# Mutating a minibinder against a Nocardiopsis anti-sigma factor

The target is an anti-sigma regulatory factor, a Ser/Thr protein kinase from Nocardiopsis. Its binding site is a surface of β-strands, where hydrophobic side chains mix with small polar ones, bordered by loops that carry several charges.

Target sequence: MGAPSPGRVATVSAFWTLPGEAGYCPCARAMTRAALSDVPRVAEDAELVVAELFSNGCRHTRSGEAGGSIDLSVNLLADGLTLVSVADEGPPWSAPGLRPLLPALPPSSPLRTGLRGLRLVASVSDEWGCDGNERGGHTVWAAFRP

The binder has 72 residues and meets this site with its second and third helices.

Starting sequence: SLEEEVKRLVKALKKTLAEAEKKAKSREQKMKIFVIKQLLKYIKKALAKGESERAKLLWEQAHIILKQVIAM

Modelled complex:
Amino acid sequence: MGAPSPGRVATVSAFWTLPGEAGYCPCARAMTRAALSDVPRVAEDAELVVAELFSNGCRHTRSGEAGGSIDLSVNLLADGLTLVSVADEGPPWSAPGLRPLLPALPPSSPLRTGLRGLRLVASVSDEWGCDGNERGGHTVWAAFRP
Amino acid sequence: SLEEEVKRLVKALKKTLAEAEKKAKSREQKMKIFVIKQLLKYIKKALAKGESERAKLLWEQAHIILKQVIAM
């Protein structure tokens, strides 16, 4: 008795491509919240993560240039585990010269605004990670337990 | 045992996933494949903790998503 209700949650597997424009951030938030309507506490945290990652893609990557886009995936699994993924096109090509010059950038540097966003992701998600993608950018994922 | 069953199911899923990854063309298929790879990490963690029933449930979800990729 007291066992969780296995397999009862209707699954969601949603994918969207949005223009990498700040004005679409409210759309990304609303679509995430709607996809997670059965898990509203998770939806609140996932929405914050999506907003942060979408904004970072717009500000710091080619996704925010004309014709650029951001891919969003929201998956609600049968046990209530939720996975959101945000994929961007990567920074403008200017970064390789910075690594030799800035290998020890201070953690609080303004150039580390993207790291501040990942601190938000870490604070509200149960687990997260980041992987390179075929567009030269990154796919950041976050997991939430109900 | 359930643990051995899940390990066998995971091995088969990884083989099918590798074939699907070779054929994937759309960004949607590639994102779903990425999600399946994250689920495989969770299945491995569940098995390491002896949570074979949870690992089986997670495998079932990965399998559903993989079938979606193949059908696209």

All structures and all changes in binding described here come from computation, not from measurement. Each candidate carries one mutation in the binder and is compared with the parent, the best design up to that point.

## Methionine in place of Gln61

With methionine in place of Gln61, the candidate ranks worse than the parent. The glutamine, on helix 3, rests against the target's Leu77. A nonpolar replacement might seem to suit that neighbor, but the mutant cannot be placed reliably on the target, so its contacts offer no explanation.

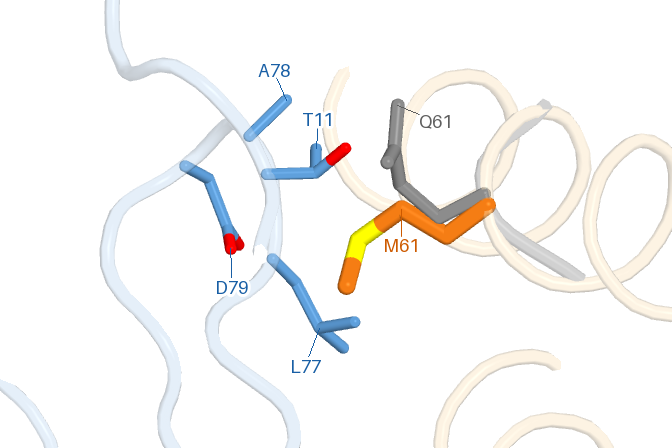
Methionine (orange) in place of Gln61 (gray), overlaid on the parent's pose, with target residues including Thr11 and Leu77 in blue. The close-ups each come from a single predicted structure, whose polar contacts are dashed; the text counts only contacts that most of the models share.

## Tryptophan in place of Gln61

Tryptophan in place of Gln61 is predicted to be harmful. Again the binding arrangement is uncertain, leaving the fate of the contact with the target's Leu77 unknown. Both replacements are less polar than glutamine and neither is smaller, so the position may need polarity or have little room.

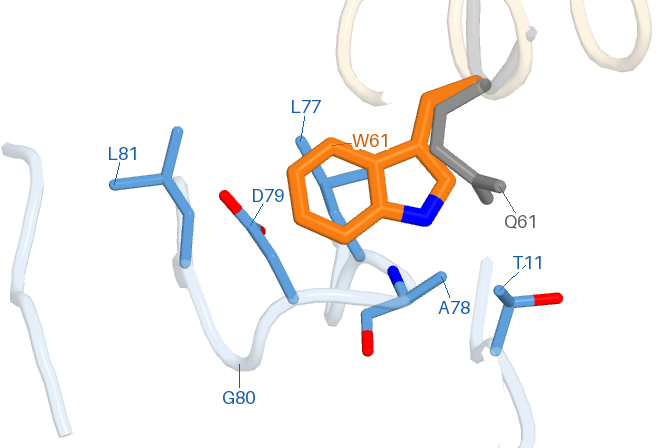
Tryptophan in place of Gln61, overlaid on the parent's pose near the target's Thr11, Leu77 and Leu81.

## Aspartate in place of Phe34

Putting aspartate in place of Phe34 is predicted to diminish binding. In the parent, this helix 2 ring lies against the target's Asp131, Thr139 and Trp141. The candidate has no dependable bound model, but aspartate would presumably remove nonpolar surface and bring a negative charge close to the target's Asp131.

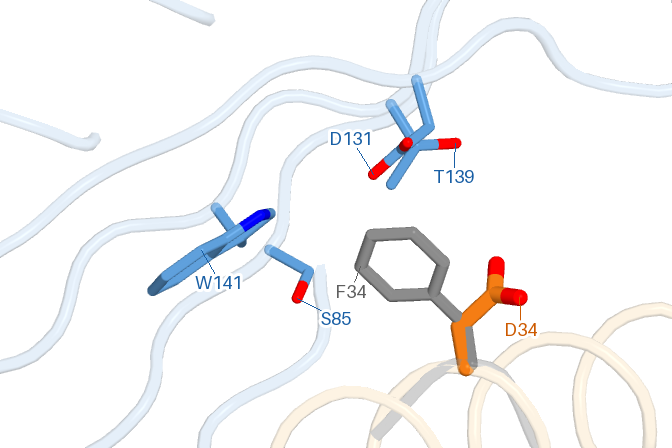
Aspartate in place of Phe34, overlaid on the parent's pose beside the target's Asp131, Thr139 and Trp141.

## Arginine in place of Lys45

Arginine in place of Lys45 ranks far better, and this candidate becomes the parent. Both side chains reach from helix 2 to form a salt bridge with the target's Glu127. Arginine's flat guanidinium group can offer a carboxylate two hydrogen bonds, which may improve the pairing. Contacts also shift elsewhere: binder Met31 gains the target's Leu72 and Ala87, while binder Tyr42 loses its hydrogen bond to Glu127. The bridge may therefore explain only part of the large gain.

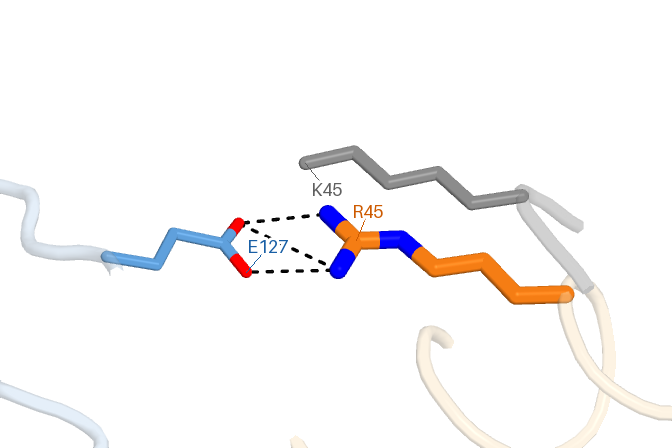
Arginine in place of Lys45, with the target's Glu127.

## Isoleucine in place of Val35

Isoleucine in place of Val35 is computed to be unfavorable. Valine, on helix 2, touches the target's Phe15 and Asn75; isoleucine keeps Asn75 and exchanges Phe15 for Leu83. One turn away, binder Met31 loses contact with the target's Asp71, Leu72 and Ala87, suggesting that the extra carbon disturbs how the helix sits.

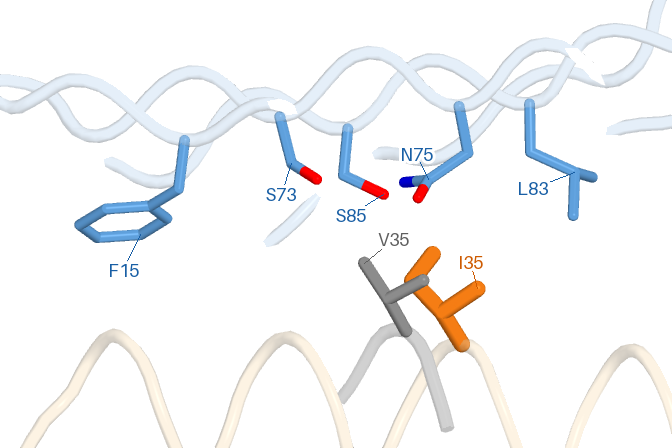
Isoleucine in place of Val35, among the target's Phe15, Asn75 and Leu83.

## Isoleucine in place of Leu39

Isoleucine in place of Leu39 is predicted to boost binding and is carried forward. Either isomer on helix 2 contacts the target's Leu77. Elsewhere, binder Tyr42 regains its hydrogen bond to the target's Glu127 and binder Leu57 reaches the target's Ala78, although some other packing is lost. Branching nearer the backbone may help the neighbors settle.

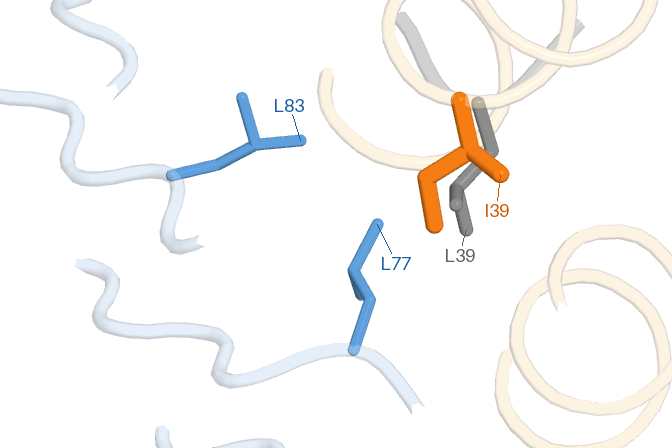
Isoleucine in place of Leu39, near the target's Leu77 and Leu83.

## Methionine in place of Val35

The candidate with methionine in place of Val35 ranks far worse. Methionine retains valine's contact with the target's Asn75 and adds Leu83, but on helix 3, binder Arg54 and Leu57 lose their packing against the target's Asp79 and Ala78, respectively. Both larger residues reach Leu83 and both rank below valine, so space here is probably tight.

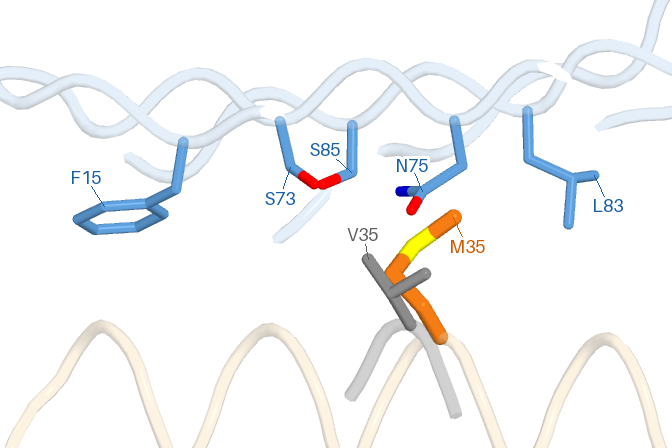
Methionine in place of Val35, with the target's Phe15, Asn75 and Leu83.

## Glutamate in place of Lys32

Glutamate in place of Lys32 is predicted to be very harmful. This helix 2 lysine has no consistent target partner in the parent, and the mutant finds no convincing placement, so direct contacts do not explain the result. The charge reversal may be costly near a site with several acidic residues.

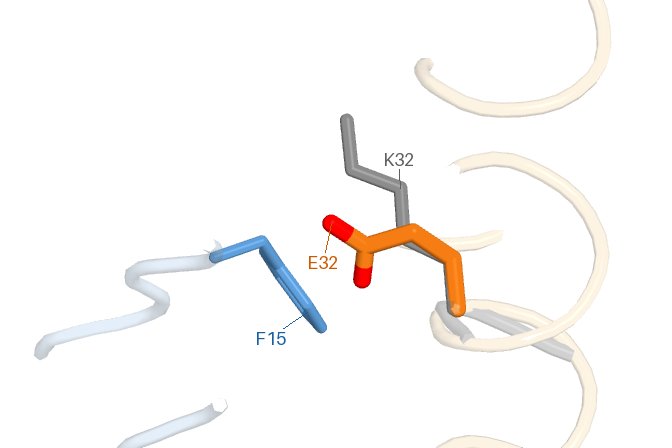
Glutamate in place of Lys32, overlaid on the parent's pose near the target's Phe15.

## Aspartate in place of Arg54

With aspartate in place of Arg54, binding is predicted to diminish. The helix 3 arginine lies against the target's Asp79 and forms a salt bridge with it. Aspartate sets two negative charges side by side, probably turning attraction into repulsion. The bridge between binder Glu60 and the target's Arg8 also disappears.

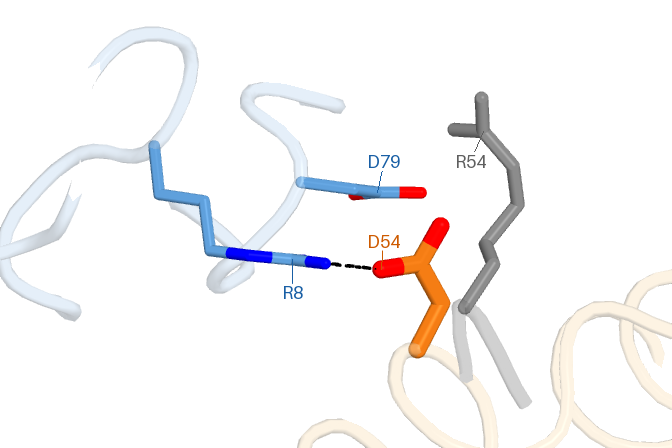
Aspartate in place of Arg54, with the target's Arg8 and Asp79.

## Leucine in place of Phe34

Leucine in place of Phe34 is predicted to be harmless but no improvement, so phenylalanine stays. The ring covers the target's Asp131, Thr139 and Trp141, whereas leucine only grazes the first two. Taken with the aspartate result, this suggests that nonpolar character matters more here than the ring itself.

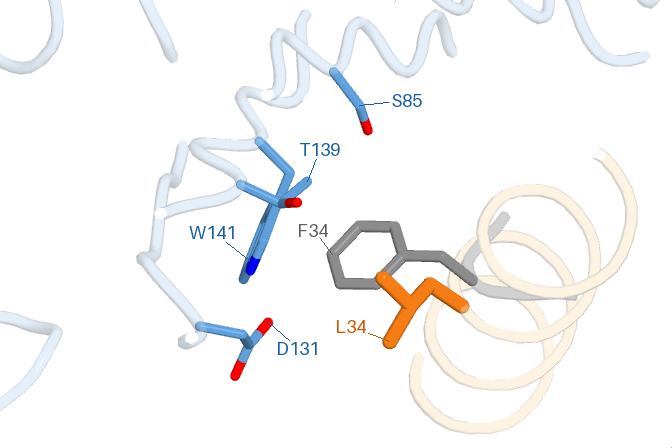
Leucine in place of Phe34, beside the target's Asp131, Thr139 and Trp141.

## Aspartate in place of Arg27

Aspartate in place of Arg27 is computed to be highly unfavorable. From helix 2, arginine forms a salt bridge with the target's Asp71 and a hydrogen bond with its Ser69, while lying against the like-charged Arg135. The mutant's position on the target is unresolved. Pairing with Asp71 likely matters more than relieving any repulsion from Arg135.

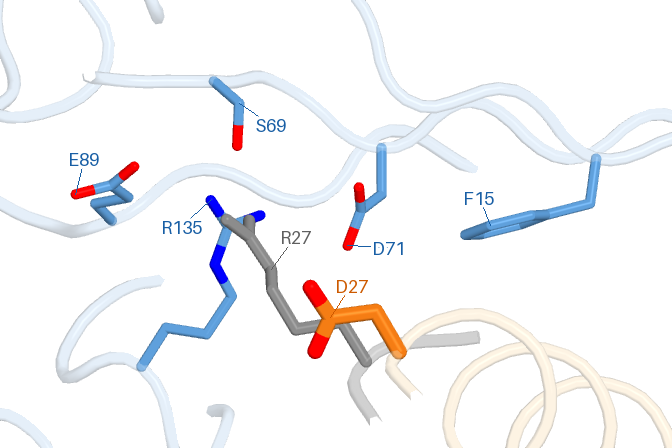
Aspartate in place of Arg27, with the target's Ser69, Asp71 and Arg135.

## Leucine in place of Gln38

Leucine in place of Gln38 is predicted to be helpful, giving a new parent. On helix 2, glutamine touches the target's Trp141, while leucine touches both Trp141 and Leu83. Binder Lys41 also comes to rest on that tryptophan. A hydrocarbon side chain plausibly suits this nonpolar patch better than an amide, which is costly to remove from water.

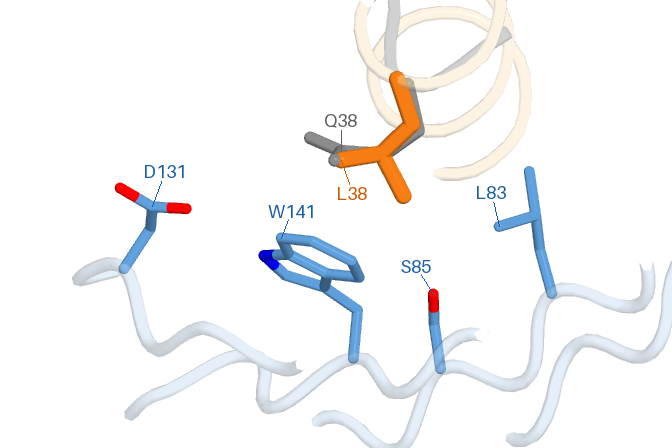
Leucine in place of Gln38, near the target's Leu83 and Trp141.

## Isoleucine in place of Leu58

With isoleucine in place of Leu58, the candidate ranks about the same, and the parent stands. Both helix 3 residues contact the target's Leu77 and Asp79, so branching seems unimportant here. New hydrogen bonds from binder Gln61 to the target backbone at Val12 and Leu76 bring no evident benefit.

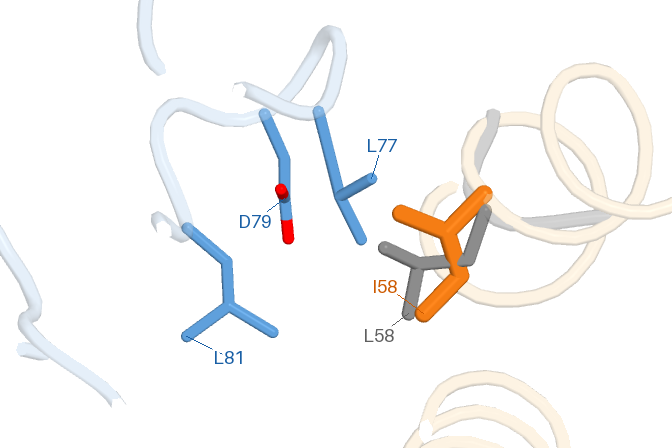
Isoleucine in place of Leu58, with the target's Leu77, Asp79 and Leu81.

## Serine in place of Leu57

Serine in place of Leu57 is computed to be neutral and is not retained. Leucine, on helix 3, meets the target's Arg8, Ala78 and Asp79; serine merely brushes Ala78. Nonpolar packing against these mostly charged loop residues apparently contributes little.

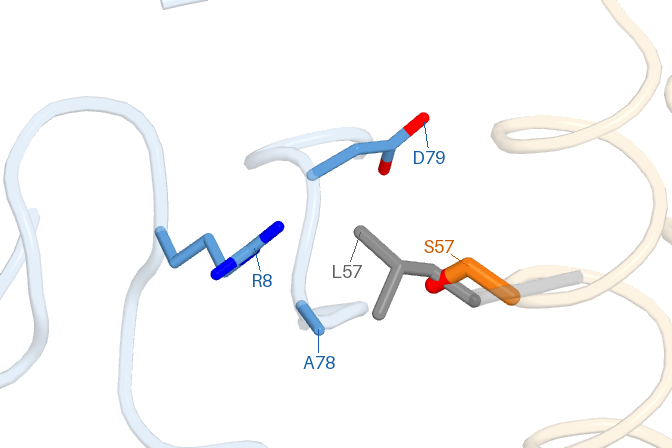
Serine in place of Leu57, beside the target's Arg8, Ala78 and Asp79.

## Tryptophan in place of Ile39

Tryptophan in place of Ile39 ranks worse. The side chain leaves the target's Leu77 for Asn75 and Leu83. Binder Val35 loses its own contact with Asn75, and binder Lys41 parts from the target's Glu127 and Trp141. The large indole probably crowds a region that isoleucine already fills well.

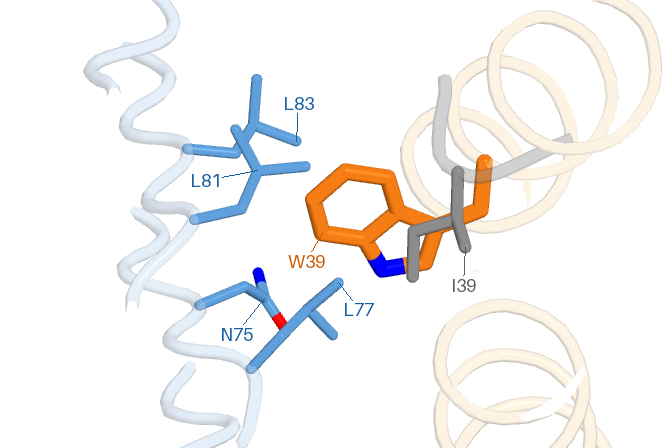
Tryptophan in place of Ile39, among the target's Asn75, Leu77 and Leu83.

## Serine in place of Gln61

Serine in place of Gln61 is predicted to boost binding, and the mutation is kept. Serine preserves glutamine's contacts with the target's Thr11 and Leu77 and adds hydrogen bonds to Thr11 and the backbone of Ala78. Binder Lys32 gains hydrogen bonds to the target's Ser13, though binder Lys41 loses the target's Glu127 and Trp141. A small polar residue seems to fit best, consistent with the results for methionine and tryptophan in the starting design.

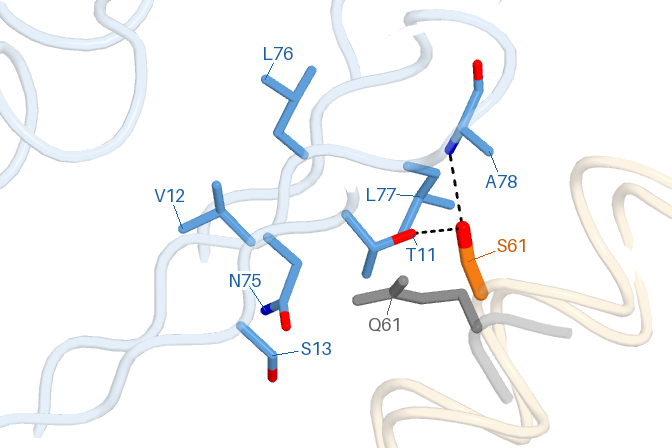
Serine in place of Gln61, with the target's Thr11, Leu77 and Ala78.

## Phenylalanine in place of Met31

Phenylalanine in place of Met31 leaves predicted binding about the same, so methionine remains. On helix 2, methionine spans the target's Phe15, Ser73, Ser85 and Thr139. The ring keeps these partners and adds Asp71 and Ala87, suggesting a roomy site that either hydrophobic residue covers adequately.

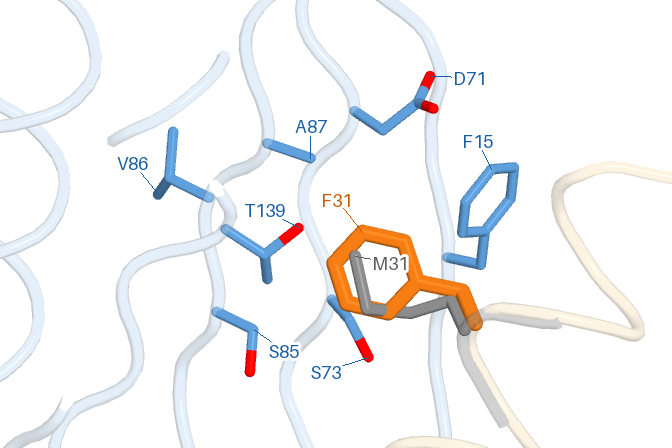
Phenylalanine in place of Met31, among the target's Phe15, Ser73, Ser85 and Thr139.

## Arginine in place of Glu60

Arginine in place of Glu60 ranks about level with the parent and is not adopted. The helix 3 glutamate forms a salt bridge with the target's Arg8, whereas arginine finds no lasting partner. This bridge appears dispensable, perhaps because water competes for its charges.

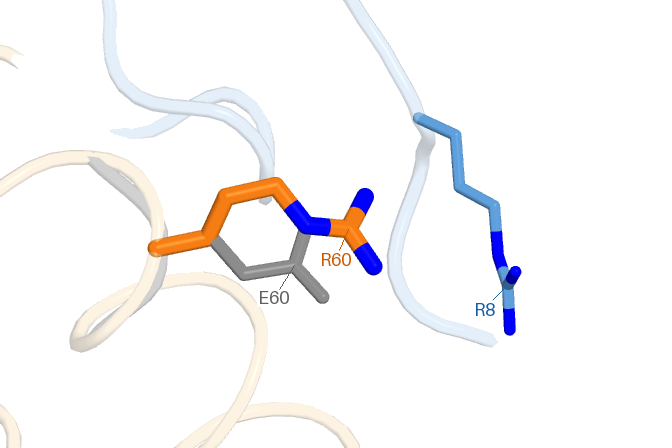
Arginine in place of Glu60, with the target's Arg8.

## The final design and what the target wants

The best design has leucine in place of Gln38, isoleucine in place of Leu39, arginine in place of Lys45 and serine in place of Gln61. It ranks far better than the start, and its interface is predicted with confidence.

Final sequence: SLEEEVKRLVKALKKTLAEAEKKAKSREQKMKIFVIKLILKYIKRALAKGESERAKLLWESAHIILKQVIAM

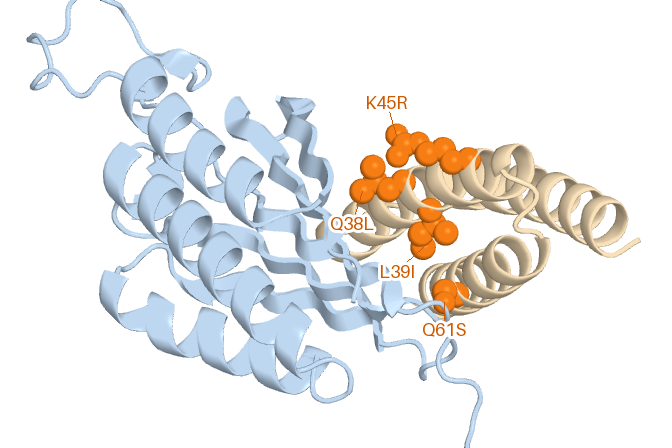
The final complex, with the target pale blue, the binder pale orange and the side chains that differ from the start as orange spheres.

The predictions favor a hydrophobic face on helix 2, fitted to the target's strands. Binder position 31 accepts methionine or phenylalanine, and position 34 phenylalanine or leucine. Compact valine is preferred at 35, leucine at 38 against the target's Leu83 and Trp141, and isoleucine at 39 against its Leu77.

Around this face, the predictions favor arginines at binder positions 27, 45 and 54, paired with the target's Asp71, Glu127 and Asp79, along with lysine at 32 and a small hydrogen-bonding residue at 61. Positions 57, 58 and 60 on helix 3 tolerate the mutations tried. The changes predicted to be harmful, and so best avoided, are acidic residues at 27, 32, 34 or 54, added bulk at 35 or 39, and large nonpolar side chains at 61.